Design review of a nanobody against a Haloprofundus PadR-type regulator

The target is a Haloprofundus protein containing the N-terminal domain of a PadR transcription regulator, and the sequence used may cover only one domain. The binder is a 113-residue nanobody, numbered sequentially along the chain rather than by an antibody scheme. All structures and binding effects described here are computed, not measured.

Target sequence: MRRNNRQTNESCVVPPEAATAITPLTGFQRDTLCVVAALDDAAPTGVVIAQTLGDIYEEEITSGRVYQNLRTLVEADLLEKRPIDGRTNAYTVTESSCDGLRAYAAWTEACVEAVGEPHPLFAI

Starting nanobody: DVQLQASGGGSVQAGGSLRLSCVASQNLSRVATVGWYRQVPGSQRERVALILAGVLFYAGSVEGRFTISRDNAKNSIYLQMNNLKPEDSAVYYCRALIDQPYWGQGTQVTVSS

The two are predicted to dock like this:
């Protein structure tokens, strides 16, 4: 059955502007944002984030990799870091992250909906 | 300091059922991540079932047979294990991710063929 919701718009080819904070990120960085968002009520520490990513990937995630990427995400205004004590920080997602992730998810869904349909610009 | 007390293990015939319980020393209602892991001697501890912010994850080998749940009023995490197989024999550990991972002491499950 052909999909009658297929769009002839350019949003599938070009991510929406709201997703531009997300599109340059690596997959690991996007997964990290998702983990922090999912754990928002717990205000997760770097240790908790690393353990959760290890659970999802079913592998050990090094501390260096996690903290390097957390630092990058804080610098990009996608996470906020809050000290709990002199050695430990908690992390939360920013409004910018949530808006970006939402737009990114919508874009990926639109791309999937285009599979198997003629592209409007080349539908001859 | 958070303490987790696991119980409910035992010996059972293949095809049988067991229900594991894990009671926490403090309230778990705001703890987003809880789970059950298992370990056989000489192997790494493996994830069996996890609740992450309301989303349920199961190892492929137990999906459809095991059910994880939590009862926040009782500060408890459960694992219902049905249609048990000899390969499910292991020490089962509960875990809660609060500010760091906290582990229960383990409870032995032995499934005989």
């Amino acid at each position: 059955m052909r999909r009658n919701n297929r769009q002839t718009n350019e949003s599938c080819v070009v991510p929406p502007e709201a997703a531009t904070a997300i599109t340059p990120l690596t997959g690991f960085q996007r997964d990290t944002l998702c983990v922090v968002a999912a754990l928002d009520d717990a205000a997760p520490t770097g240790v908790v984030i690393a353990q959760t990513l290890g659970d999802i990937y079913e592998e050990e995630i090094t501390s260096g990799r996690v903290y390097q990427n957390l630092r990058t995400l804080v610098e990009a205004d996608l996470l906020e870091k809050r000290p709990i004590d002199g050695r430990t920080n908690a992390y939360t997602v920013t409004e910018s992250s949530c808006d970006g992730l939402r737009a990114y998810a919508a874009w990926t869904e639109a791309c999937v909906e285009a599979v198997g349909e003629p592209h409007p610009l080349f539908a001859i | 300091d958070v303490q987790l007390q696991a119980s409910g293990g035992g010996s059972v015939q293949a095809g049988g059922s067991l229900r594991l319980s894990c009671v926490a020393s403090q309230n778990l209602s705001r703890v987003a991540t809880v789970g059950w892991y298992r370990q056989v001697p000489g192997s790494q501890r493996e994830r069996v079932a996890l609740i992450l912010a309301g989303v349920l994850f199961y190892a492929g080998s137990v999906e459809g047979r095991f059910t994880i749940s939590r009862d926040n009023a009782k500060n408890s995490i459960y694992l219902q294990m049905n249609n048990l197989k000899p390969e499910d024999s292991a020490v089962y550990y509960c875990r809660a991710l609060i500010d760091q991972p906290y582990w229960g002491q383990g409870t032995q499950v032995t499934v005989s063929s």

The site is mostly helical. The target presents nonpolar side chains at Val35, Ala38, Leu39, Ala42, Val48 and Ile56, polar ones at Gln51 and Thr52, and acidic ones at Asp41, Asp55 and the loop residue Glu58.

In the starting nanobody, framework Tyr37 hydrogen-bonds to target Asp55, while framework Arg47 bonds to that residue's backbone and forms a salt bridge with target Glu58. CDR2 residues Leu50, Leu52 and Ala53 rest on target Asp55, Thr52 and Ala38, respectively. In CDR3, Arg95 pairs with target Asp55, Leu97 and Pro101 lie against target Gln51, and the Asp99 backbone bonds to target Thr45. Leu97 also reaches target Val48. Every substitution below is in the nanobody, and each variant is compared with the template, meaning the best design up to that point.

Engineered into the starting design, Arg30Leu, Leu50Phe and Val55Met are predicted to tighten binding. In CDR2, Leu50 meets only target Asp55, whereas the broader phenylalanine ring also covers target Ile56. Position 30 in CDR1 stays peripheral, and binder position 55 makes no lasting contact with either side chain. The added nonpolar packing is a plausible cause, though the substitutions are not tested separately. This variant becomes the template.

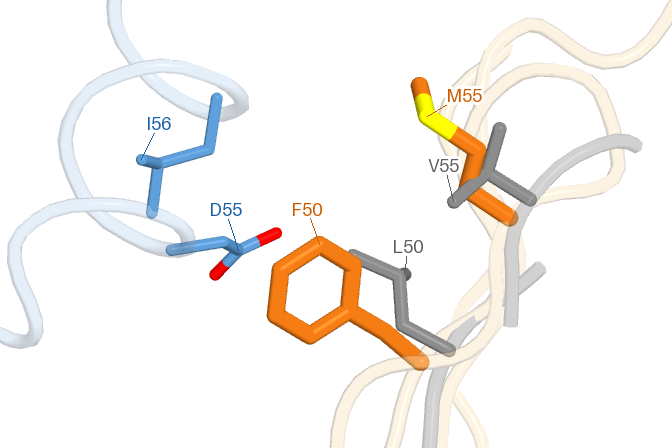
Leu50Phe and Val55Met with target Asp55 and Ile56; close-ups show old side chains in gray, new ones in orange and target residues in blue. Throughout, dashed lines are the polar contacts of just the one model drawn; some don't hold up in repeat predictions, and the text doesn't count them.

For the Phe50Asp, Leu52Thr and Arg95Val variant, we'd expect much weaker binding than the template's. No reliable complex is modelled, so the explanation rests on the old contacts. Losing Arg95 removes a salt bridge to target Asp55 and a hydrogen bond to target Gln51, while Asp50 would bring negative charge toward that same aspartate. Threonine also offers less nonpolar surface than Leu52 to target Leu39 and Thr52.

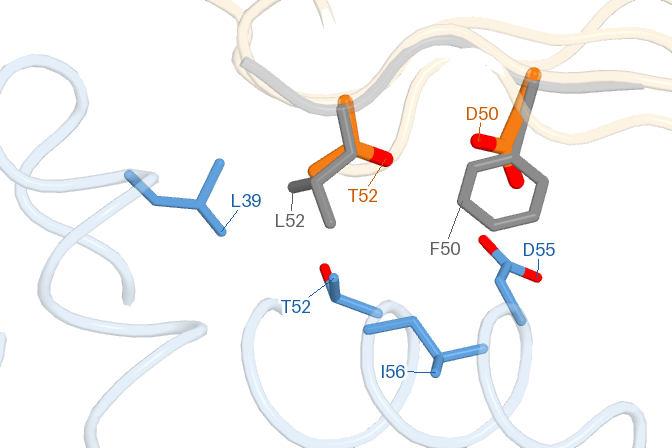
Leu52Thr and Phe50Asp, superimposed on the template's pose, with target Leu39, Thr52, Asp55 and Ile56.

In the Leu52Tyr and Pro101Glu variant, predicted recognition of the target is poorer. Tyrosine keeps the leucine's contacts and adds target Ala38 and Ile56. Binder Leu30 gains target Asp41, although binder Ala53 loses target Ala38. Position 101 only grazes the target before and after. These contacts do not explain the decline, which could reflect a hydroxyl in nonpolar surroundings, added negative charge near an acidic site, or the loss of proline's rigidity.

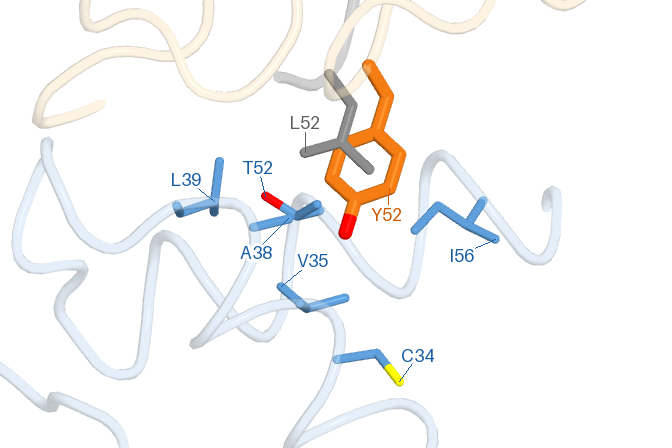
Leu52Tyr with target Cys34, Val35, Ala38, Leu39, Thr52 and Ile56.

The CDR2 substitutions Leu52Phe and Phe57Asp strengthen predicted binding greatly. Where leucine reaches target Leu39 and Thr52, Phe52 also spans Val35, Ala38 and Ile56, a largely nonpolar patch well suited to an aromatic ring. Binder Thr33 now packs against target Asp55 and hydrogen-bonds to it, while the bond from binder Tyr37 disappears. Binder Leu30 settles on target Ala42, and binder Ala53 slips off target Ala38.

Asp57 replaces a residue with no stable contact and sits near the like charge of target Glu58, so Phe52 seems the likelier source of the gain, though neither is isolated. Both are carried into the new template.

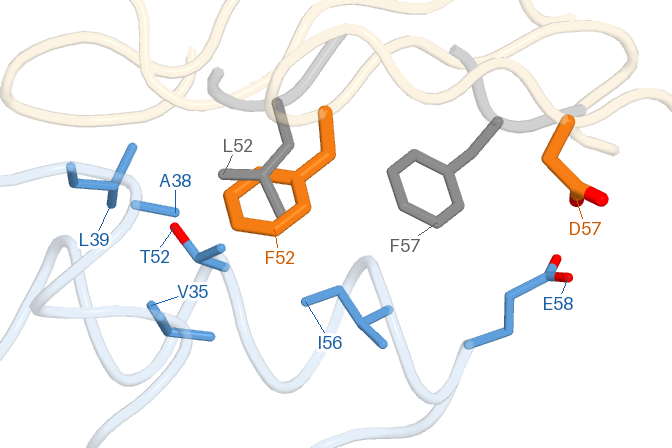
Leu52Phe and Phe57Asp with target Val35, Ala38, Leu39, Thr52, Ile56 and Glu58.

With Leu30Arg, Phe50Leu and Phe52Leu, modelled binding comes out far weaker than for the template. These restore the starting residues. Leu50 still meets target Asp55, but Leu52 gives up target Val35, Ala38 and Leu39, and Arg30 only brushes target Ala42. Binder Ala32 loses target Leu39 and binder Thr33 loses target Asp55. Some starting contacts return through Tyr37, Leu97 and Asp99, apparently without compensating. Binder Asp57 is still present, so it cannot sustain the earlier gain by itself.

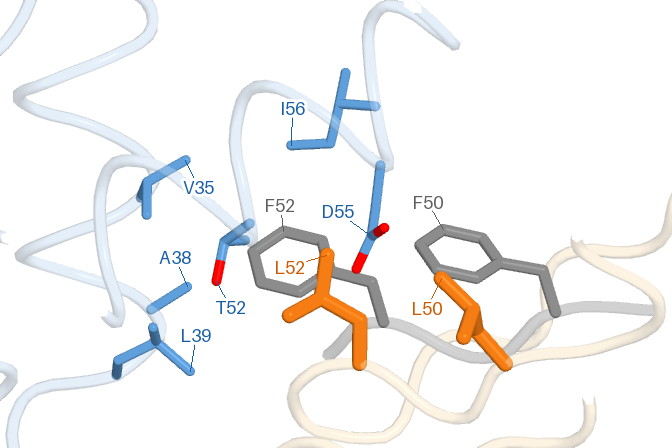
Phe52Leu and Phe50Leu with target Val35, Ala38, Leu39, Thr52, Asp55 and Ile56.

Introduced into the template, Phe50Leu, Phe52Ile and Ala53Tyr are predicted to loosen binding severely, and the complex has no dependable geometry. Both CDR2 rings give way to smaller aliphatic groups, which probably cover the target less well. Tyrosine may also be too bulky where Ala53 just reaches target Ala38.

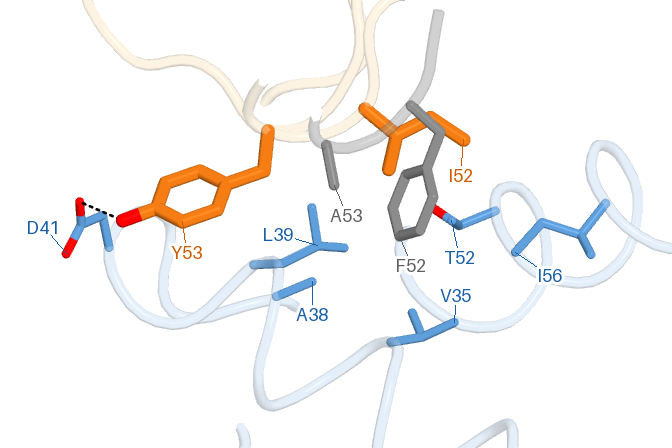
Phe52Ile and Ala53Tyr with target Val35, Ala38, Leu39, Asp41, Thr52 and Ile56.

For the Phe50His, Leu97Val and Pro101Asn variant, we'd expect binding to fall well below the template's. Its placement on the target is uncertain. Histidine makes the ring against target Asp55 smaller and more polar, and valine may be too short to reach target Gln51 and Thr52 as Leu97 does. Pro101 has little contact to lose but may help shape CDR3.

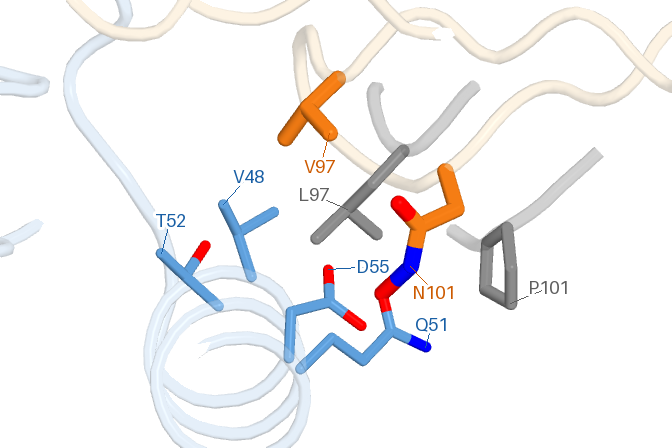
Leu97Val and Pro101Asn with target Val48, Gln51, Thr52 and Asp55.

In the Leu30Tyr, Leu97Lys and Pro101Gly variant, computed recognition is much poorer, with no convincing binding arrangement. Lysine puts a charge where Leu97 packs on target Gln51 and Thr52, glycine may make CDR3 too flexible, and tyrosine adds bulk where Leu30 meets target Ala42. Any of these could contribute.

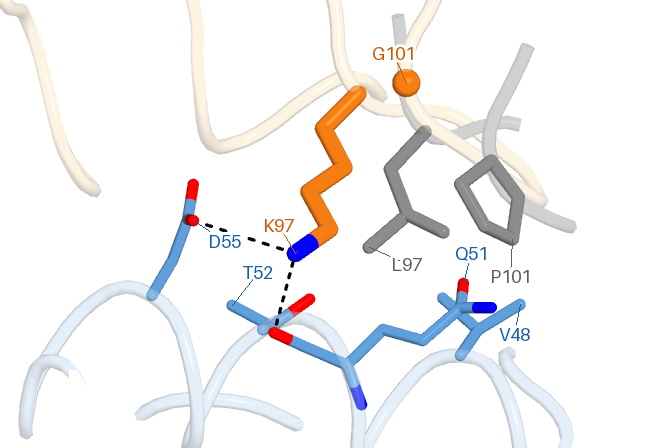
Leu97Lys and Pro101Gly with target Val48, Gln51, Thr52 and Asp55.

The substitutions Ala32Pro in CDR1 and Leu97Pro in CDR3 sharply weaken predicted binding. Pro32 keeps alanine's contact with target Leu39, while Pro97 holds target Gln51 but loses Thr52. Binder Asp57 no longer lies near target Glu58. Such modest changes hardly account for so large a drop, and proline's backbone constraints may strain either loop.

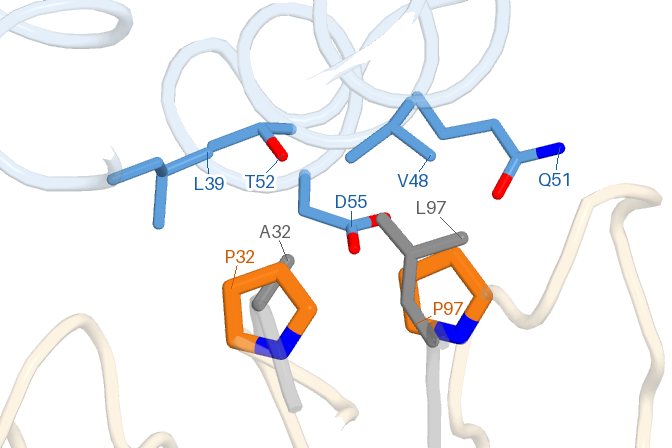
Leu97Pro and Ala32Pro with target Leu39, Val48, Gln51, Thr52 and Asp55.

With Leu30Arg, Asp57Arg and Pro101Glu, predicted binding comes out much weaker than for the template. Arg30 trades packing on target Ala42 for a hydrogen bond to the backbone of target Asp41. Arg57 removes the like-charge pairing with target Glu58 but forms no lasting salt bridge, and Glu101 remains marginal. Meanwhile binder Thr33 loses target Asp55 and binder Leu97 loses target Thr52. These central contacts may matter more than the gains at the rim.

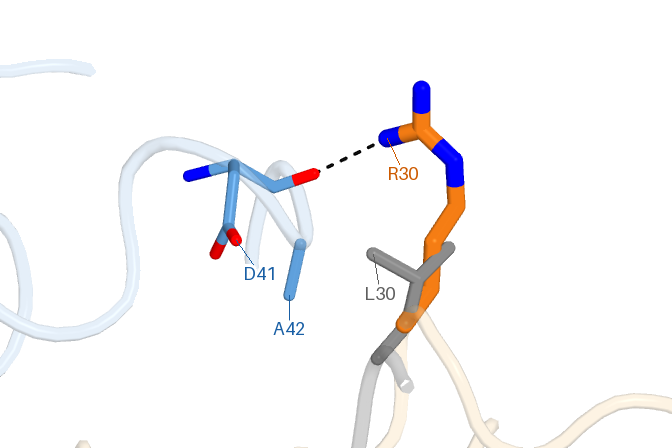
Leu30Arg with target Asp41 and Ala42.

Built into the template, Ala32Leu, Thr33Ser and Phe50Met loosen predicted binding drastically, leaving the pose unresolved. Leucine may crowd target Leu39, which Ala32 already touches. Serine lacks the methyl group that helps Thr33 pack on target Thr52 and Asp55, and methionine replaces a rigid ring on that aspartate with a flexible chain.

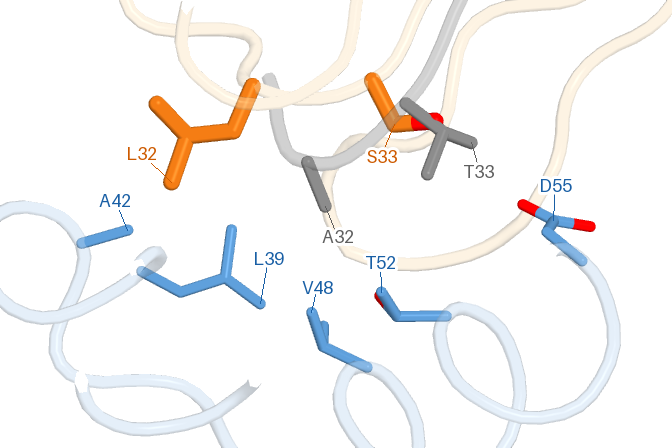
Ala32Leu and Thr33Ser with target Leu39, Ala42, Val48, Thr52 and Asp55.

For the Leu30Ile, Phe52Tyr and Ile98Thr variant, we'd expect far weaker binding, and no trustworthy pose emerges. Leu30 and Ile98 sit at the edges, by target Ala42 and Val48, while Phe52 occupies the nonpolar patch. An unpaired hydroxyl there would fit both this result and the earlier Tyr52 variant, although both carry other changes.

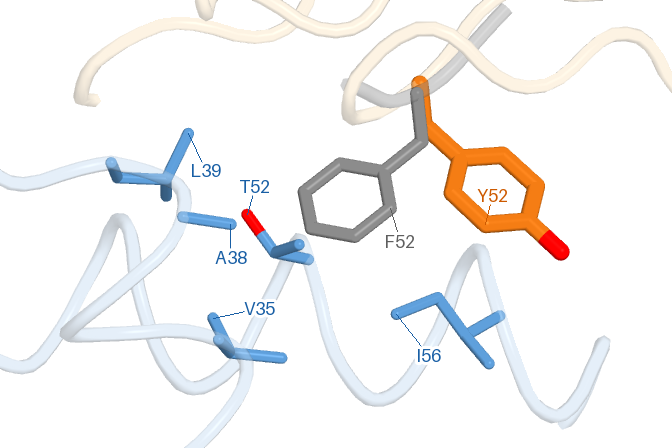
Phe52Tyr, superimposed on the template's pose, with target Val35, Ala38, Leu39, Thr52 and Ile56.

In the Arg95Tyr, Leu97Tyr and Asp99Glu variant, predicted recognition is far poorer, and the nanobody has no well-defined position. Tyr95 cannot reproduce arginine's salt bridge to target Asp55, and its hydrogen bond to target Gln51 is also at risk. Tyr97 may overfill the space beside target Gln51 and Thr52. Asp99 only skims target Val47 and Val48, making its replacement a less obvious cause.

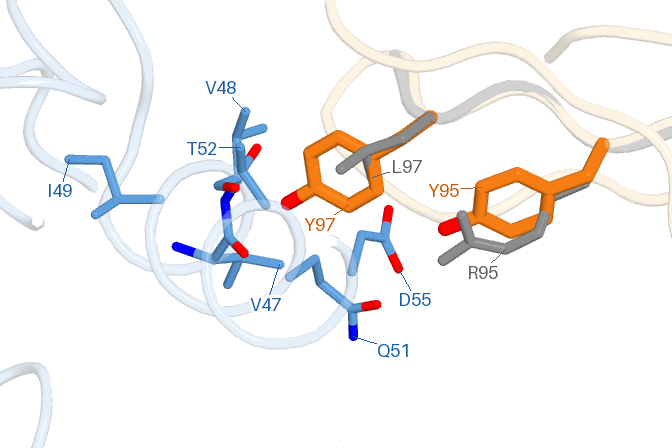
Leu97Tyr and Arg95Tyr, superimposed on the template's pose, with target Val47, Val48, Ile49, Gln51, Thr52 and Asp55.

The substitutions Val34Leu in CDR1, Gly54Arg in CDR2 and Ile98Val in CDR3 strengthen predicted binding. Positions 34 and 54 make no persistent target contact before or after, and Val98 grazes target Val48 just as isoleucine does. The contacts offer no explanation. Better loop support or longer-range attraction between Arg54 and the acidic target is possible. All three pass into the new template.

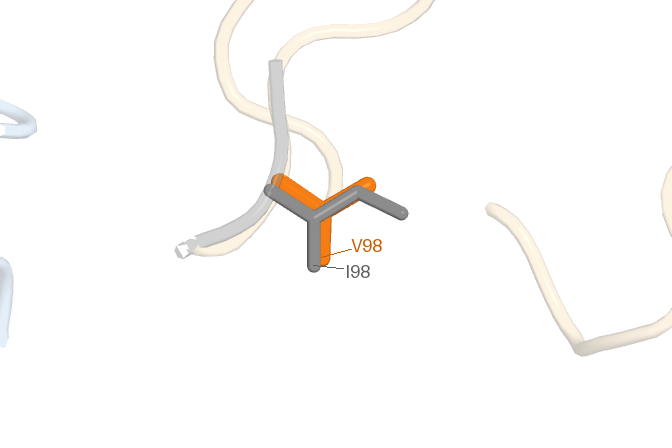
Ile98Val, with no target residue near enough to be drawn.

With Phe50Gly, Leu97Tyr and Asp99Glu, computed binding comes out far below the template's, without a credible pose. Glycine removes the whole side chain covering target Asp55 and Ile56. The CDR3 pair recurs here with Arg95 intact, so keeping that arginine does not suffice in this combination.

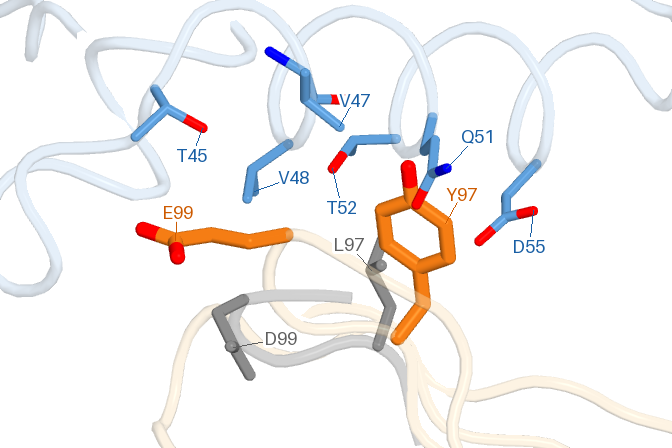
Leu97Tyr and Asp99Glu, superimposed on the template's pose, with target Thr45, Val47, Val48, Gln51, Thr52 and Asp55.

Engineered into the template, Thr33Ile, Arg95Lys and Leu97Phe are expected to loosen binding greatly, and no clear complex forms in the model. Isoleucine cannot donate Thr33's hydrogen bond to target Asp55. Lysine keeps the charge that pairs with that aspartate but lacks arginine's reach and geometry, and phenylalanine may crowd target Gln51 and Thr52.

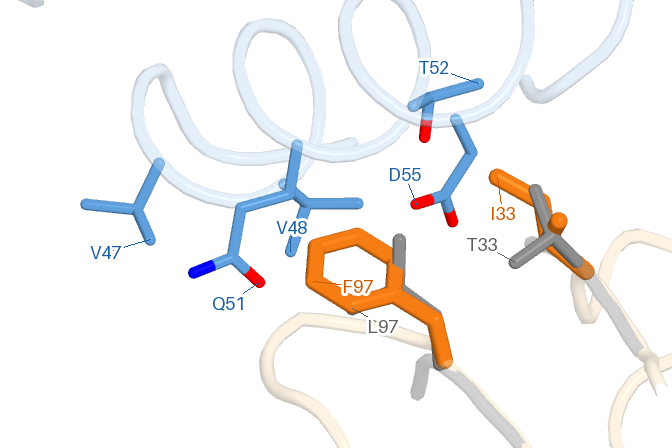
Leu97Phe and Thr33Ile, superimposed on the template's pose, with target Val47, Val48, Gln51, Thr52 and Asp55.

For the Phe50Ala, Asp99His and Pro101Lys variant, we'd expect much weaker binding, again with an uncertain pose. Asp99 and Pro101 make only glancing contact with target Val48 and Gln51. Losing the ring over target Asp55 and Ile56 is the most direct explanation, though CDR3 may also change shape.

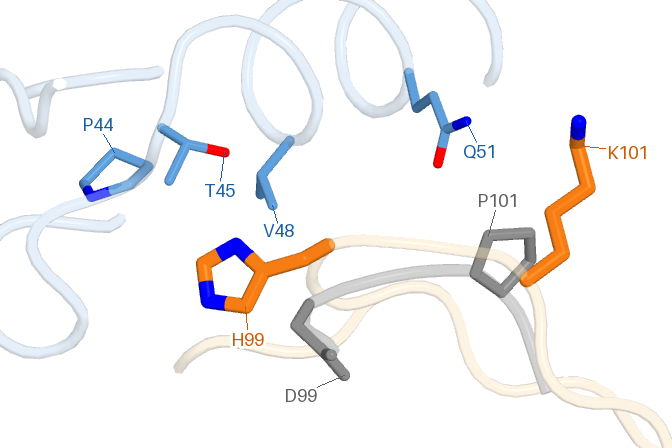
Pro101Lys and Asp99His, superimposed on the template's pose, with target Pro44, Thr45, Val48 and Gln51.

In the Val31Leu, Ala32Phe and Phe52Ile variant, modelled recognition is much poorer, and the binding mode cannot be assigned. Val31 has no regular target contact. Phe32 may clash with target Leu39, while branched Ile52 probably cannot span the patch that the ring covers.

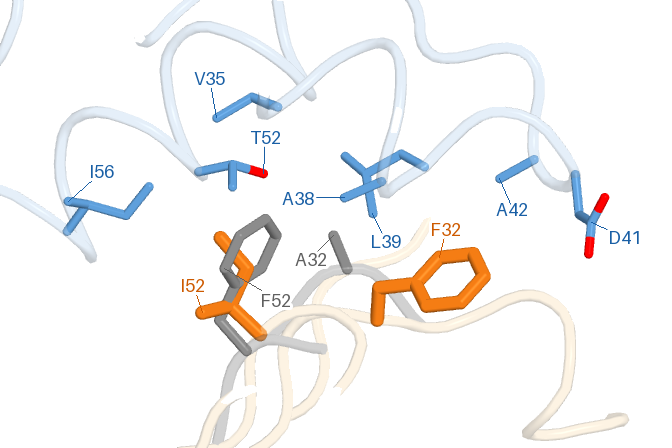
Phe52Ile and Ala32Phe with target Val35, Ala38, Leu39, Asp41, Ala42, Thr52 and Ile56.

The substitutions Thr33Ser in CDR1 and Phe50Trp in CDR2 weaken predicted binding. Tryptophan keeps phenylalanine's contacts with target Asp55 and Ile56, but Ser33 loses threonine's packing and hydrogen bond, only brushing Asp55. Binder Ala53 gains target Ala38, while binder Arg47 and Leu97 lose packing on target Glu58 and Thr52, respectively. Either the missing methyl group or displacement by the larger ring could be responsible.

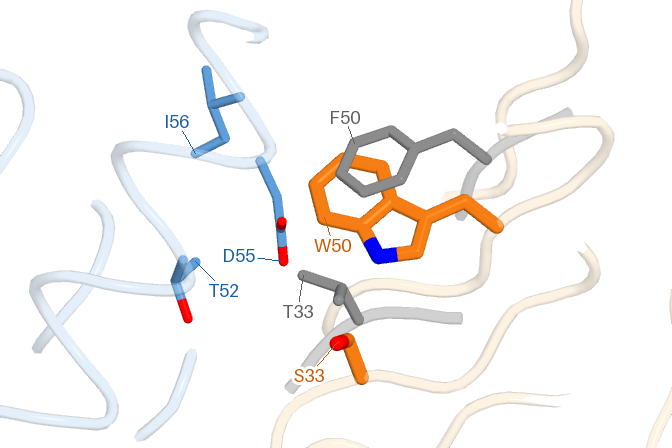
Phe50Trp and Thr33Ser with target Thr52, Asp55 and Ile56.

The best design overall carries Arg30Leu, Val34Leu, Leu50Phe, Leu52Phe, Gly54Arg, Val55Met, Phe57Asp and Ile98Val. It is predicted to bind far more strongly than the starting nanobody, with a confidently modelled interface.

Final nanobody: DVQLQASGGGSVQAGGSLRLSCVASQNLSLVATLGWYRQVPGSQRERVAFIFARMLDYAGSVEGRFTISRDNAKNSIYLQMNNLKPEDSAVYYCRALVDQPYWGQGTQVTVSS

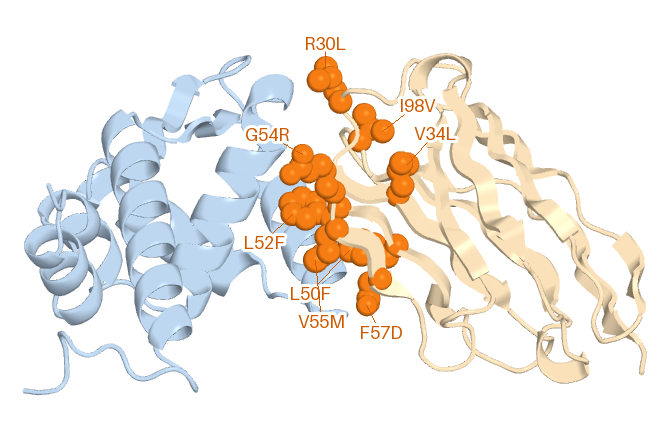
The final complex, with the target in pale blue, the nanobody in pale orange and side chains that differ from the start as orange spheres.

The predictions favor a binder that covers the target's nonpolar patch and supplies polar partners for its acidic residues. Phenylalanine at binder position 52 spans target Val35, Ala38, Leu39, Thr52 and Ile56, and another at position 50 covers target Asp55 and Ile56. That aspartate is best served by a hydrogen bond from binder Thr33 and a salt bridge from binder Arg95. Binder Arg47, never varied, engages the backbone of target Asp55 and the charge of target Glu58. Around this core, the models favor a small Ala32 against target Leu39, Leu97 against target Gln51 and Thr52, and Leu30 at the rim by target Asp41.

The predictions argue against shrinking either phenylalanine, adding a hydroxyl at position 52, enlarging Ala32, or replacing Thr33, Arg95, Leu97 or Pro101. Binder Asp57 remains near the like charge of target Glu58, but the one variant that reverses its charge fares much worse. Because every variant combines substitutions, these preferences are inferences about individual positions, and none has been confirmed by experiment.